Nanobody mutations against a DUF971 domain-containing protein

Q: What is the target, and where does the nanobody sit on it?
A: The target is a DUF971 domain-containing protein from a Chloroflexota bacterium, and the sequence shown may be one domain of it. The site is built mostly from strands. One runs from the target's Val9 to Tyr14 and offers its backbone as well as its side chains. Beside it lie a greasy patch around Ala72 and Val80, a basic cluster of Arg15, Arg16 and Arg21, and an acidic stretch of Glu27, Glu29 and Glu31.

Target sequence: MSEERPRPVQIAVYRRSRVMRVGWSDEHESEHPWEHLRWNCPCAECQGEMGVPGRLRFTERLTEDQTSMVDAVEVGRYAVQPIWQDGHSTGIYSFDLLRRLCQCPECRSAAATGP

Q: What does the starting nanobody bring to this site?
A: Its third loop (CDR3) does most of the work. Leu105, Gly107 and Val109 pair backbone to backbone with the target strand, Val106 and Phe108 cover greasy ground, and Asp110 and Asp111 face the arginines. The first two loops, CDR1 and CDR2, add contacts around the target's Gln10, Tyr14 and Glu29. Residues are numbered in order along each chain, not by an antibody scheme.

Starting nanobody sequence: QVQLQESGGGLVAAGGSLRLSCAASGNIFGIIDEGWYRQAPGKERELVASITSYGRTNYADSVKGRFTISRDNAKNTVYLAMASLKPEDTAVYYCAAIKYDGSGLVGFVDDEFDYWGQGTQVTVSS

Q: How are the effects known?
A: Both the structures and the outcomes are computed, not measured in a laboratory. Each design is compared with the parent sequence, meaning the best design so far.

1. Q: Val106, in CDR3, packs on the target's Ile11 and Ala72. What does p.Val106Ile do to the predicted strength of the complex?
A: Nothing notable, by prediction, so the parent sequence stays as it is. Ile106 keeps both contacts and also reaches the target's Val73, Glu74 and Val80. The likely reason is that valine already fills the essential part of this greasy spot, so one more carbon adds little.

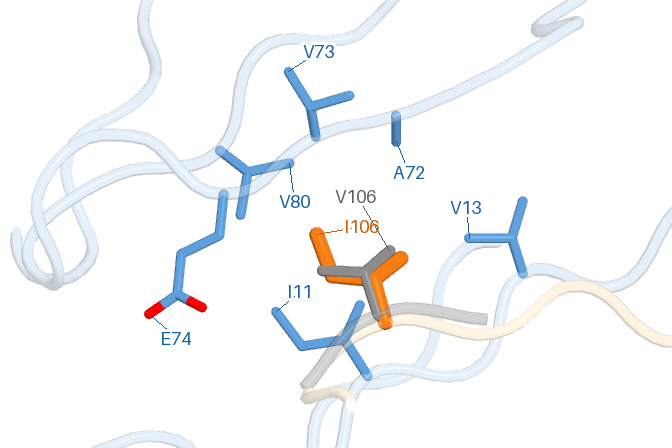
Close-up of p.Val106Ile, with the old side chain in gray, the new one in orange and the target's Ile11, Val13, Ala72, Val73, Glu74 and Val80 in blue. Each close-up shows one of several predicted models, with close polar atoms joined by dashes; the text goes by what most predictions agree on, which may be fewer bonds.

2. Q: Glu112, near the end of CDR3, makes only marginal contact with the target's Arg16. Does the p.Glu112Asp variant outperform the parent sequence at binding?
A: No, the two are predicted to perform alike, and the mutation is not carried forward. Asp112 forms a salt bridge with the target's Arg16. Both side chains are acidic, which suits a basic neighbor. The extra salt bridge may count for little because the charge facing Arg16 is unchanged.

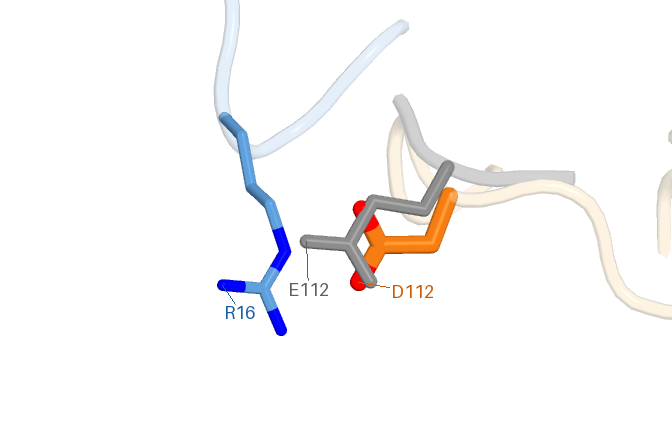
Close-up of p.Glu112Asp beside the target's Arg16.

3. Q: Asp110, in CDR3, holds a salt bridge with the target's Arg15. Assuming the p.Asp110Glu variant were built, would it beat the parent sequence at binding the target?
A: Probably not; the prediction puts them even, and the parent sequence is kept. Glu110 retains the salt bridge and also packs on Arg15, while the nanobody's Arg56 gains a salt bridge with the target's Glu29. Either acid can answer Arg15's positive charge, which probably explains why the swap is neutral.

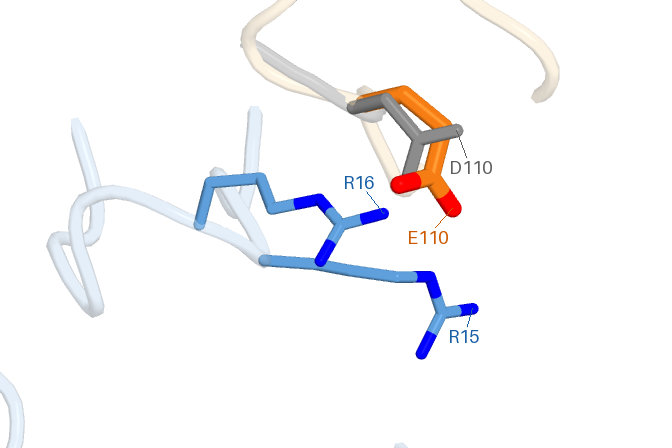
Close-up of p.Asp110Glu, with the target's Arg15 and Arg16.

4. Q: Val106 comes up again, still packed on the target's Ile11 and Ala72, and this time a large aromatic ring replaces it. If p.Val106Phe were made, would binding to the target suffer?
A: No, binding is expected to hold steady, though without a gain, so valine remains. Phe106 packs on the target's Ile11, Val13, Ala72 and Val80. Elsewhere, Thr52 now packs on the target's Glu29 and Arg56 forms a salt bridge with Glu31, but Leu105 loses its contact with Phe95. The patch seems to accept greasy side chains of several sizes without rewarding the larger ones.

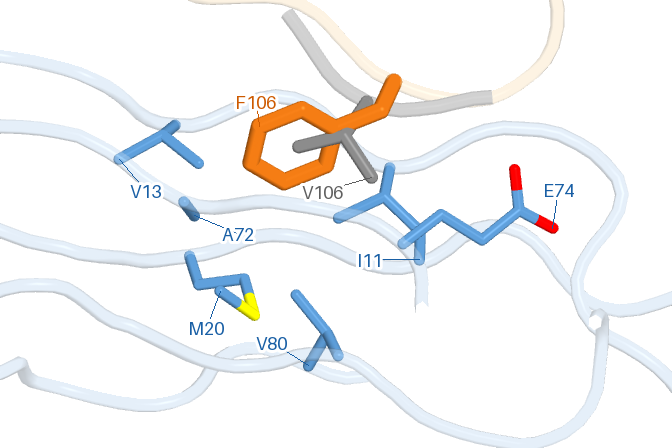
Close-up of p.Val106Phe, with the target's Ile11, Val13, Met20, Ala72, Glu74 and Val80.

5. Q: Tyr54, in CDR2, packs on the target's Gln10 and Gly23 and hydrogen-bonds to Glu29. The mutation removes only its hydroxyl group. What does p.Tyr54Phe do to the predicted strength of the complex?
A: It strengthens it, by prediction, and Phe54 becomes part of the parent sequence. The ring now packs on the target's Gly23, Glu27 and Glu29. The tyrosine's hydrogen bond is gone, but Thr52 gains one to Glu29, and Arg56 gains salt bridges with Glu29 and Glu31. A plausible reading is that the ring matters more here than the hydroxyl, since neighboring residues can satisfy the acidic stretch.

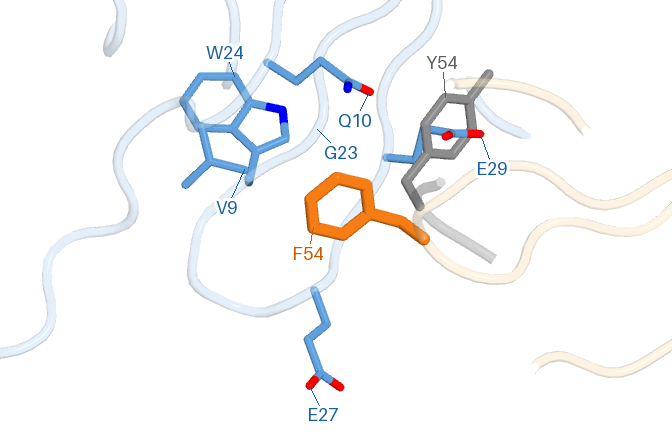
Close-up of p.Tyr54Phe, the old binder laid onto the new pose, with the target's Val9, Gln10, Gly23, Trp24, Glu27 and Glu29.

6. Q: Gly107, at the heart of CDR3, has no side chain and bonds through its backbone to the backbone of the target's Ile11 and Val13. Does the p.Gly107Arg variant outperform the parent sequence at binding?
A: No, it is predicted to underperform, and glycine stays. The backbone bonds survive, but the long, charged side chain finds no steady partner of its own. Phe108 gains packing on the target's Met69, while Ile32 loses its contact with Gln10. Placing a bulky charge here without a partner is probably a cost.

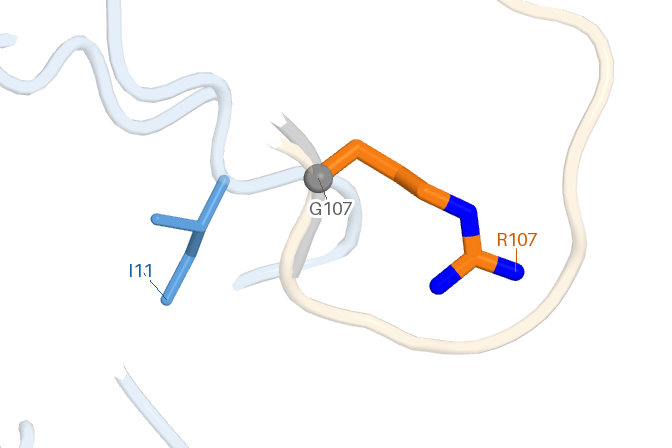
Close-up of p.Gly107Arg, with the target's Ile11.

7. Q: Two mutations arrive together. Asp33, in CDR1, hydrogen-bonds to the target's Tyr14 and forms a salt bridge with Arg21. Asp111, in CDR3, packs on Tyr14, Arg16 and Ser17, and its side chain hydrogen-bonds to the backbone of Arg15, Arg16 and Ser17 and to the side chain of Ser17. Assuming the p.Asp33Asn and p.Asp111Arg variant were built, would it beat the parent sequence at binding the target?
A: Probably not; it is predicted to fall short, and neither mutation is kept. Asn33 has no steady contact with the target. Arg111 packs on the target's Arg16, like charge against like, and the hydrogen bonds of Asp111 disappear. Glu112 picks up contacts with Tyr14 and Arg21, but Ile32 loses Tyr14, Thr52 loses its bond to Glu29 and Arg56 loses Glu31. Removing two acids from a basic cluster is a likely reason, though the pair cannot be separated to say which mutation matters more.

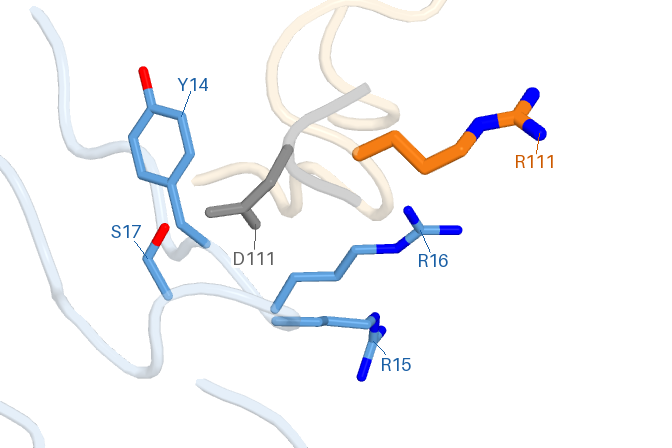
Close-up of p.Asp111Arg, with the target's Tyr14, Arg15, Arg16 and Ser17.

8. Q: p.Val106Ile returns, now in a parent sequence that carries Phe54. Val106 still packs on the target's Ile11 and Ala72. If p.Val106Ile were made, would binding to the target suffer?
A: No, it is predicted to hold steady, as before, and valine stays. Ile106 again adds the target's Val73, Glu74 and Val80. Asp33 gains packing on Tyr14, while Leu105 loses Phe95. The greasy patch appears equally content with either side chain, whichever residue sits at position 54.

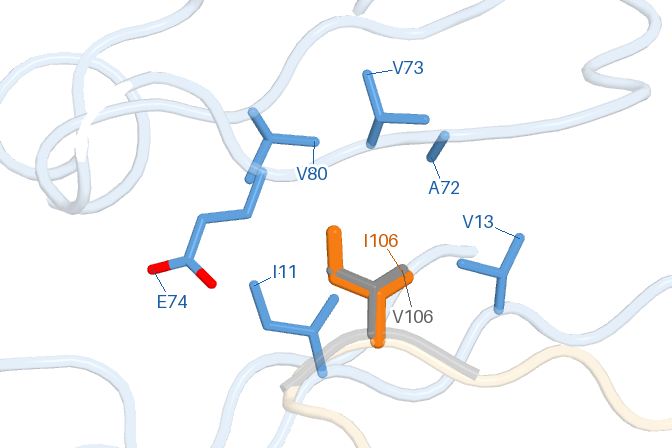
Close-up of p.Val106Ile in the Phe54 background, with the target's Ile11, Val13, Ala72, Val73, Glu74 and Val80.

9. Q: Ile31, in CDR1, sits at the rim and only grazes the target's Gln10. What does p.Ile31Tyr do to the predicted strength of the complex?
A: It weakens it, by prediction, so isoleucine is retained. Tyr31 makes the same slight contact with Gln10 and nothing more. The larger, more polar side chain gains no partner, but the contacts do not explain why the result is worse rather than neutral.

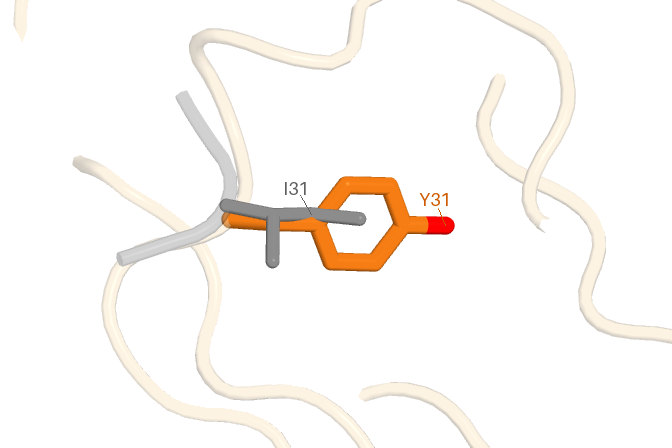
Close-up of p.Ile31Tyr, where no target residue is close enough to be drawn.

10. Q: Next door in CDR1, Ile32 packs on the target's Gln10 and Tyr14. Its replacement has the same number of carbons, branched differently. Does the p.Ile32Leu variant outperform the parent sequence at binding?
A: Yes, it is predicted to outperform, and Leu32 joins Phe54 in the parent sequence. Leu32 packs on the target's Gln10 and Ala12, giving up Tyr14. Phe108 gains Met69, while Tyr100 loses Gln10 and Leu105 loses Phe95. With contacts both won and lost, the tally does not account for the gain; a better fit of the leucine shape is only a possibility.

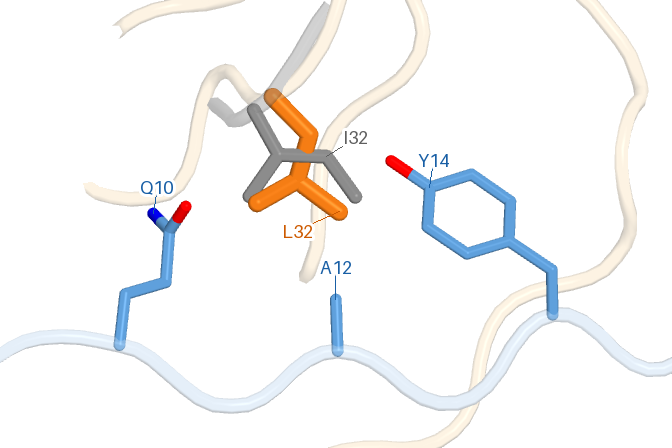
Close-up of p.Ile32Leu, with the target's Gln10, Ala12 and Tyr14.

11. Q: Tyr100, in CDR3, has no steady contact with the target in the current parent sequence. Assuming the p.Tyr100Phe variant were built, would it beat the parent sequence at binding the target?
A: Probably not; the prediction has it falling short, and tyrosine stays. Yet Phe100 packs on the target's Gln10, and Leu105 regains Phe95. The contacts improve on paper while the ranking drops, so they offer no explanation. The only chemical change is the lost hydroxyl, whose role here is unclear.

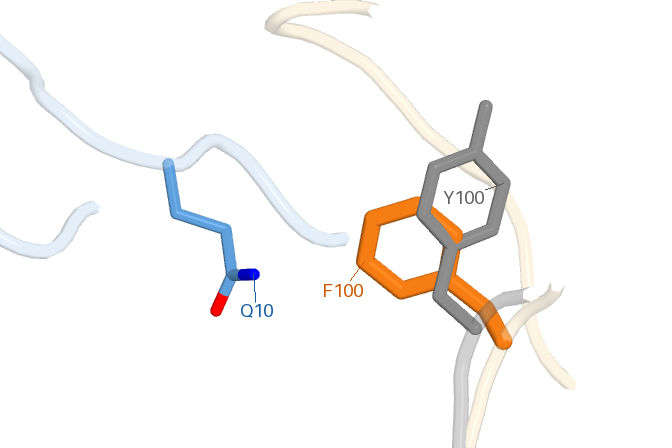
Close-up of p.Tyr100Phe, with the target's Gln10.

12. Q: Phe54, in CDR2, now packs on the target's Val9, Gly23, Glu27 and Glu29. If p.Phe54Ile were made, would binding to the target suffer?
A: Yes, binding is predicted to suffer, and phenylalanine is kept. Ile54 packs only on the target's His28 and Glu29. Thr52 also loses both its hydrogen bond to Glu29 and its packing there, although Leu105 regains Phe95. Isoleucine is greasy but lacks the broad, flat ring, which is probably why it covers less of this surface.

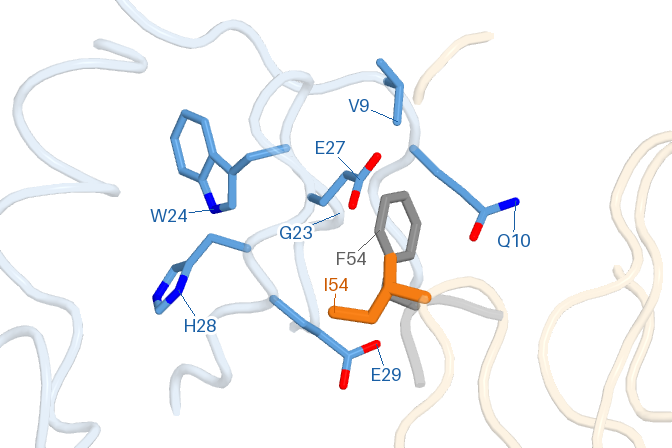
Close-up of p.Phe54Ile, with the target's Val9, Gln10, Gly23, Trp24, Glu27, His28 and Glu29.

13. Q: p.Gly107Arg is tried again, now with Leu32 in place. Gly107 still makes its backbone bonds to the target's Ile11 and Val13. What does the mutation do to the predicted strength of the complex?
A: Nothing notable this time, by prediction, and glycine remains. Arg107 keeps the backbone bonds and now also hydrogen-bonds to the target's Gln10, while Asp33 loses its salt bridge with Arg21. The new partner for the side chain may offset the cost seen earlier, but it brings no advantage.

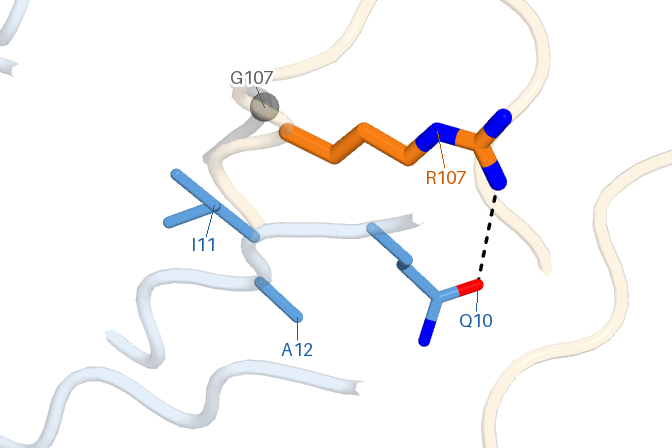
Close-up of p.Gly107Arg in the Leu32 background, with the target's Gln10, Ile11 and Ala12.

14. Q: Phe54 is tested once more, with its packing on the target's Val9, Gly23, Glu27 and Glu29 intact. The replacement is small and polar. Does the p.Phe54Asn variant outperform the parent sequence at binding?
A: No, it is predicted to underperform, so Phe54 holds its place. Asn54 hydrogen-bonds to the target's Glu29 and packs on it, but contact with Val9, Gly23 and Glu27 is lost, and Thr52 again lets go of Glu29. One polar bond probably does not repay the loss of the ring's packing.

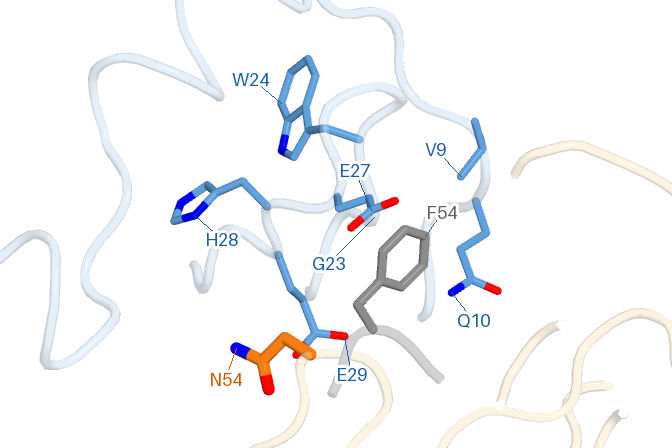
Close-up of p.Phe54Asn, with the target's Val9, Gln10, Gly23, Trp24, Glu27, His28 and Glu29.

15. Q: Two CDR2 mutations come together. Thr52 hydrogen-bonds to the target's Glu29 and packs on it; Asn58 has no steady contact with the target. Assuming the p.Thr52Ser and p.Asn58Asp variant were built, would it beat the parent sequence at binding the target?
A: Most likely, yes, by prediction, and both mutations are carried forward. Ser52 keeps the hydrogen bond to Glu29 but not the packing, and Asp58 still touches nothing steadily. Arg56 gains packing on the target's Arg21 but loses its salt bridge with Glu31, and Asp33 loses its own with Arg21. Serine's hydroxyl evidently can serve in place of threonine's, but the contacts do not explain the improvement, and the credit cannot be divided between the two.

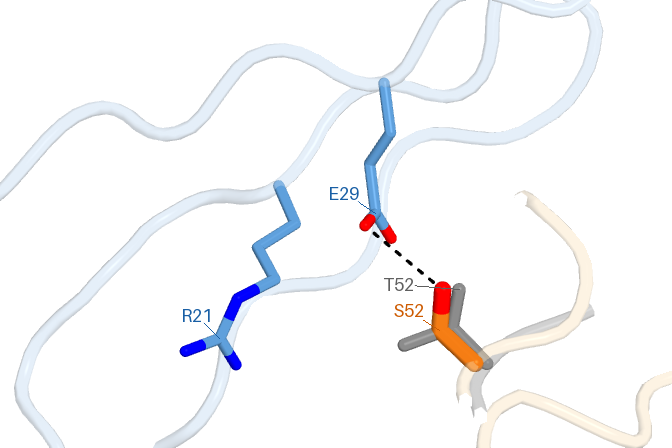
Close-up of p.Thr52Ser, with the target's Arg21 and Glu29.

Q: Which design is the overall best?
A: It is the last one, carrying p.Tyr54Phe, p.Ile32Leu, p.Thr52Ser and p.Asn58Asp. It is predicted to be far better than the starting nanobody, and its modelled interface is confident. Whether it binds in reality is unknown.

Final nanobody sequence: QVQLQESGGGLVAAGGSLRLSCAASGNIFGILDEGWYRQAPGKERELVASISSFGRTDYADSVKGRFTISRDNAKNTVYLAMASLKPEDTAVYYCAAIKYDGSGLVGFVDDEFDYWGQGTQVTVSS

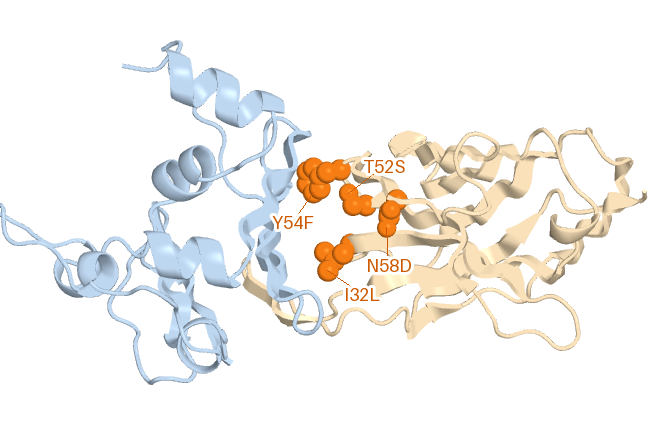
The whole final complex, with the target in pale blue, the binder in pale orange and the side chains that differ from the start as orange spheres.

Q: What does this target want from a binder?
A: The predictions favor a CDR3 that lines up with the target strand from Val9 to Tyr14, with Leu105, Gly107 and Val109 bonding through their backbones. Position 106 wants a greasy side chain, and valine, isoleucine and phenylalanine serve about equally. Phe108 covers the neighboring greasy patch, though no substitute is tested there. Position 107 is best left as glycine: arginine is predicted to be harmful in one background and merely neutral in another.

Opposite the target's arginines, the predictions favor acids. Aspartate and glutamate are interchangeable at 110 and at 112. Keeping aspartate at 33 and 111 looks prudent, although these two are changed only together.

In CDR2, position 54 wants an aromatic ring, with phenylalanine predicted to be better than tyrosine, and isoleucine and asparagine both worse than phenylalanine. Nearby, a small hydroxyl side chain at 52 and Arg56 can engage the target's Glu29. Serine at 52 is favored only in company with aspartate at 58, so its own value stays open.

In CDR1, leucine is favored over isoleucine at 32, while tyrosine at 31 is best avoided. Tyr100 is better kept than changed to phenylalanine, for reasons the contacts do not reveal. Above all, the predictions advise against placing positive charge near the target's arginines, and against giving up the ring at 54 for a single polar bond.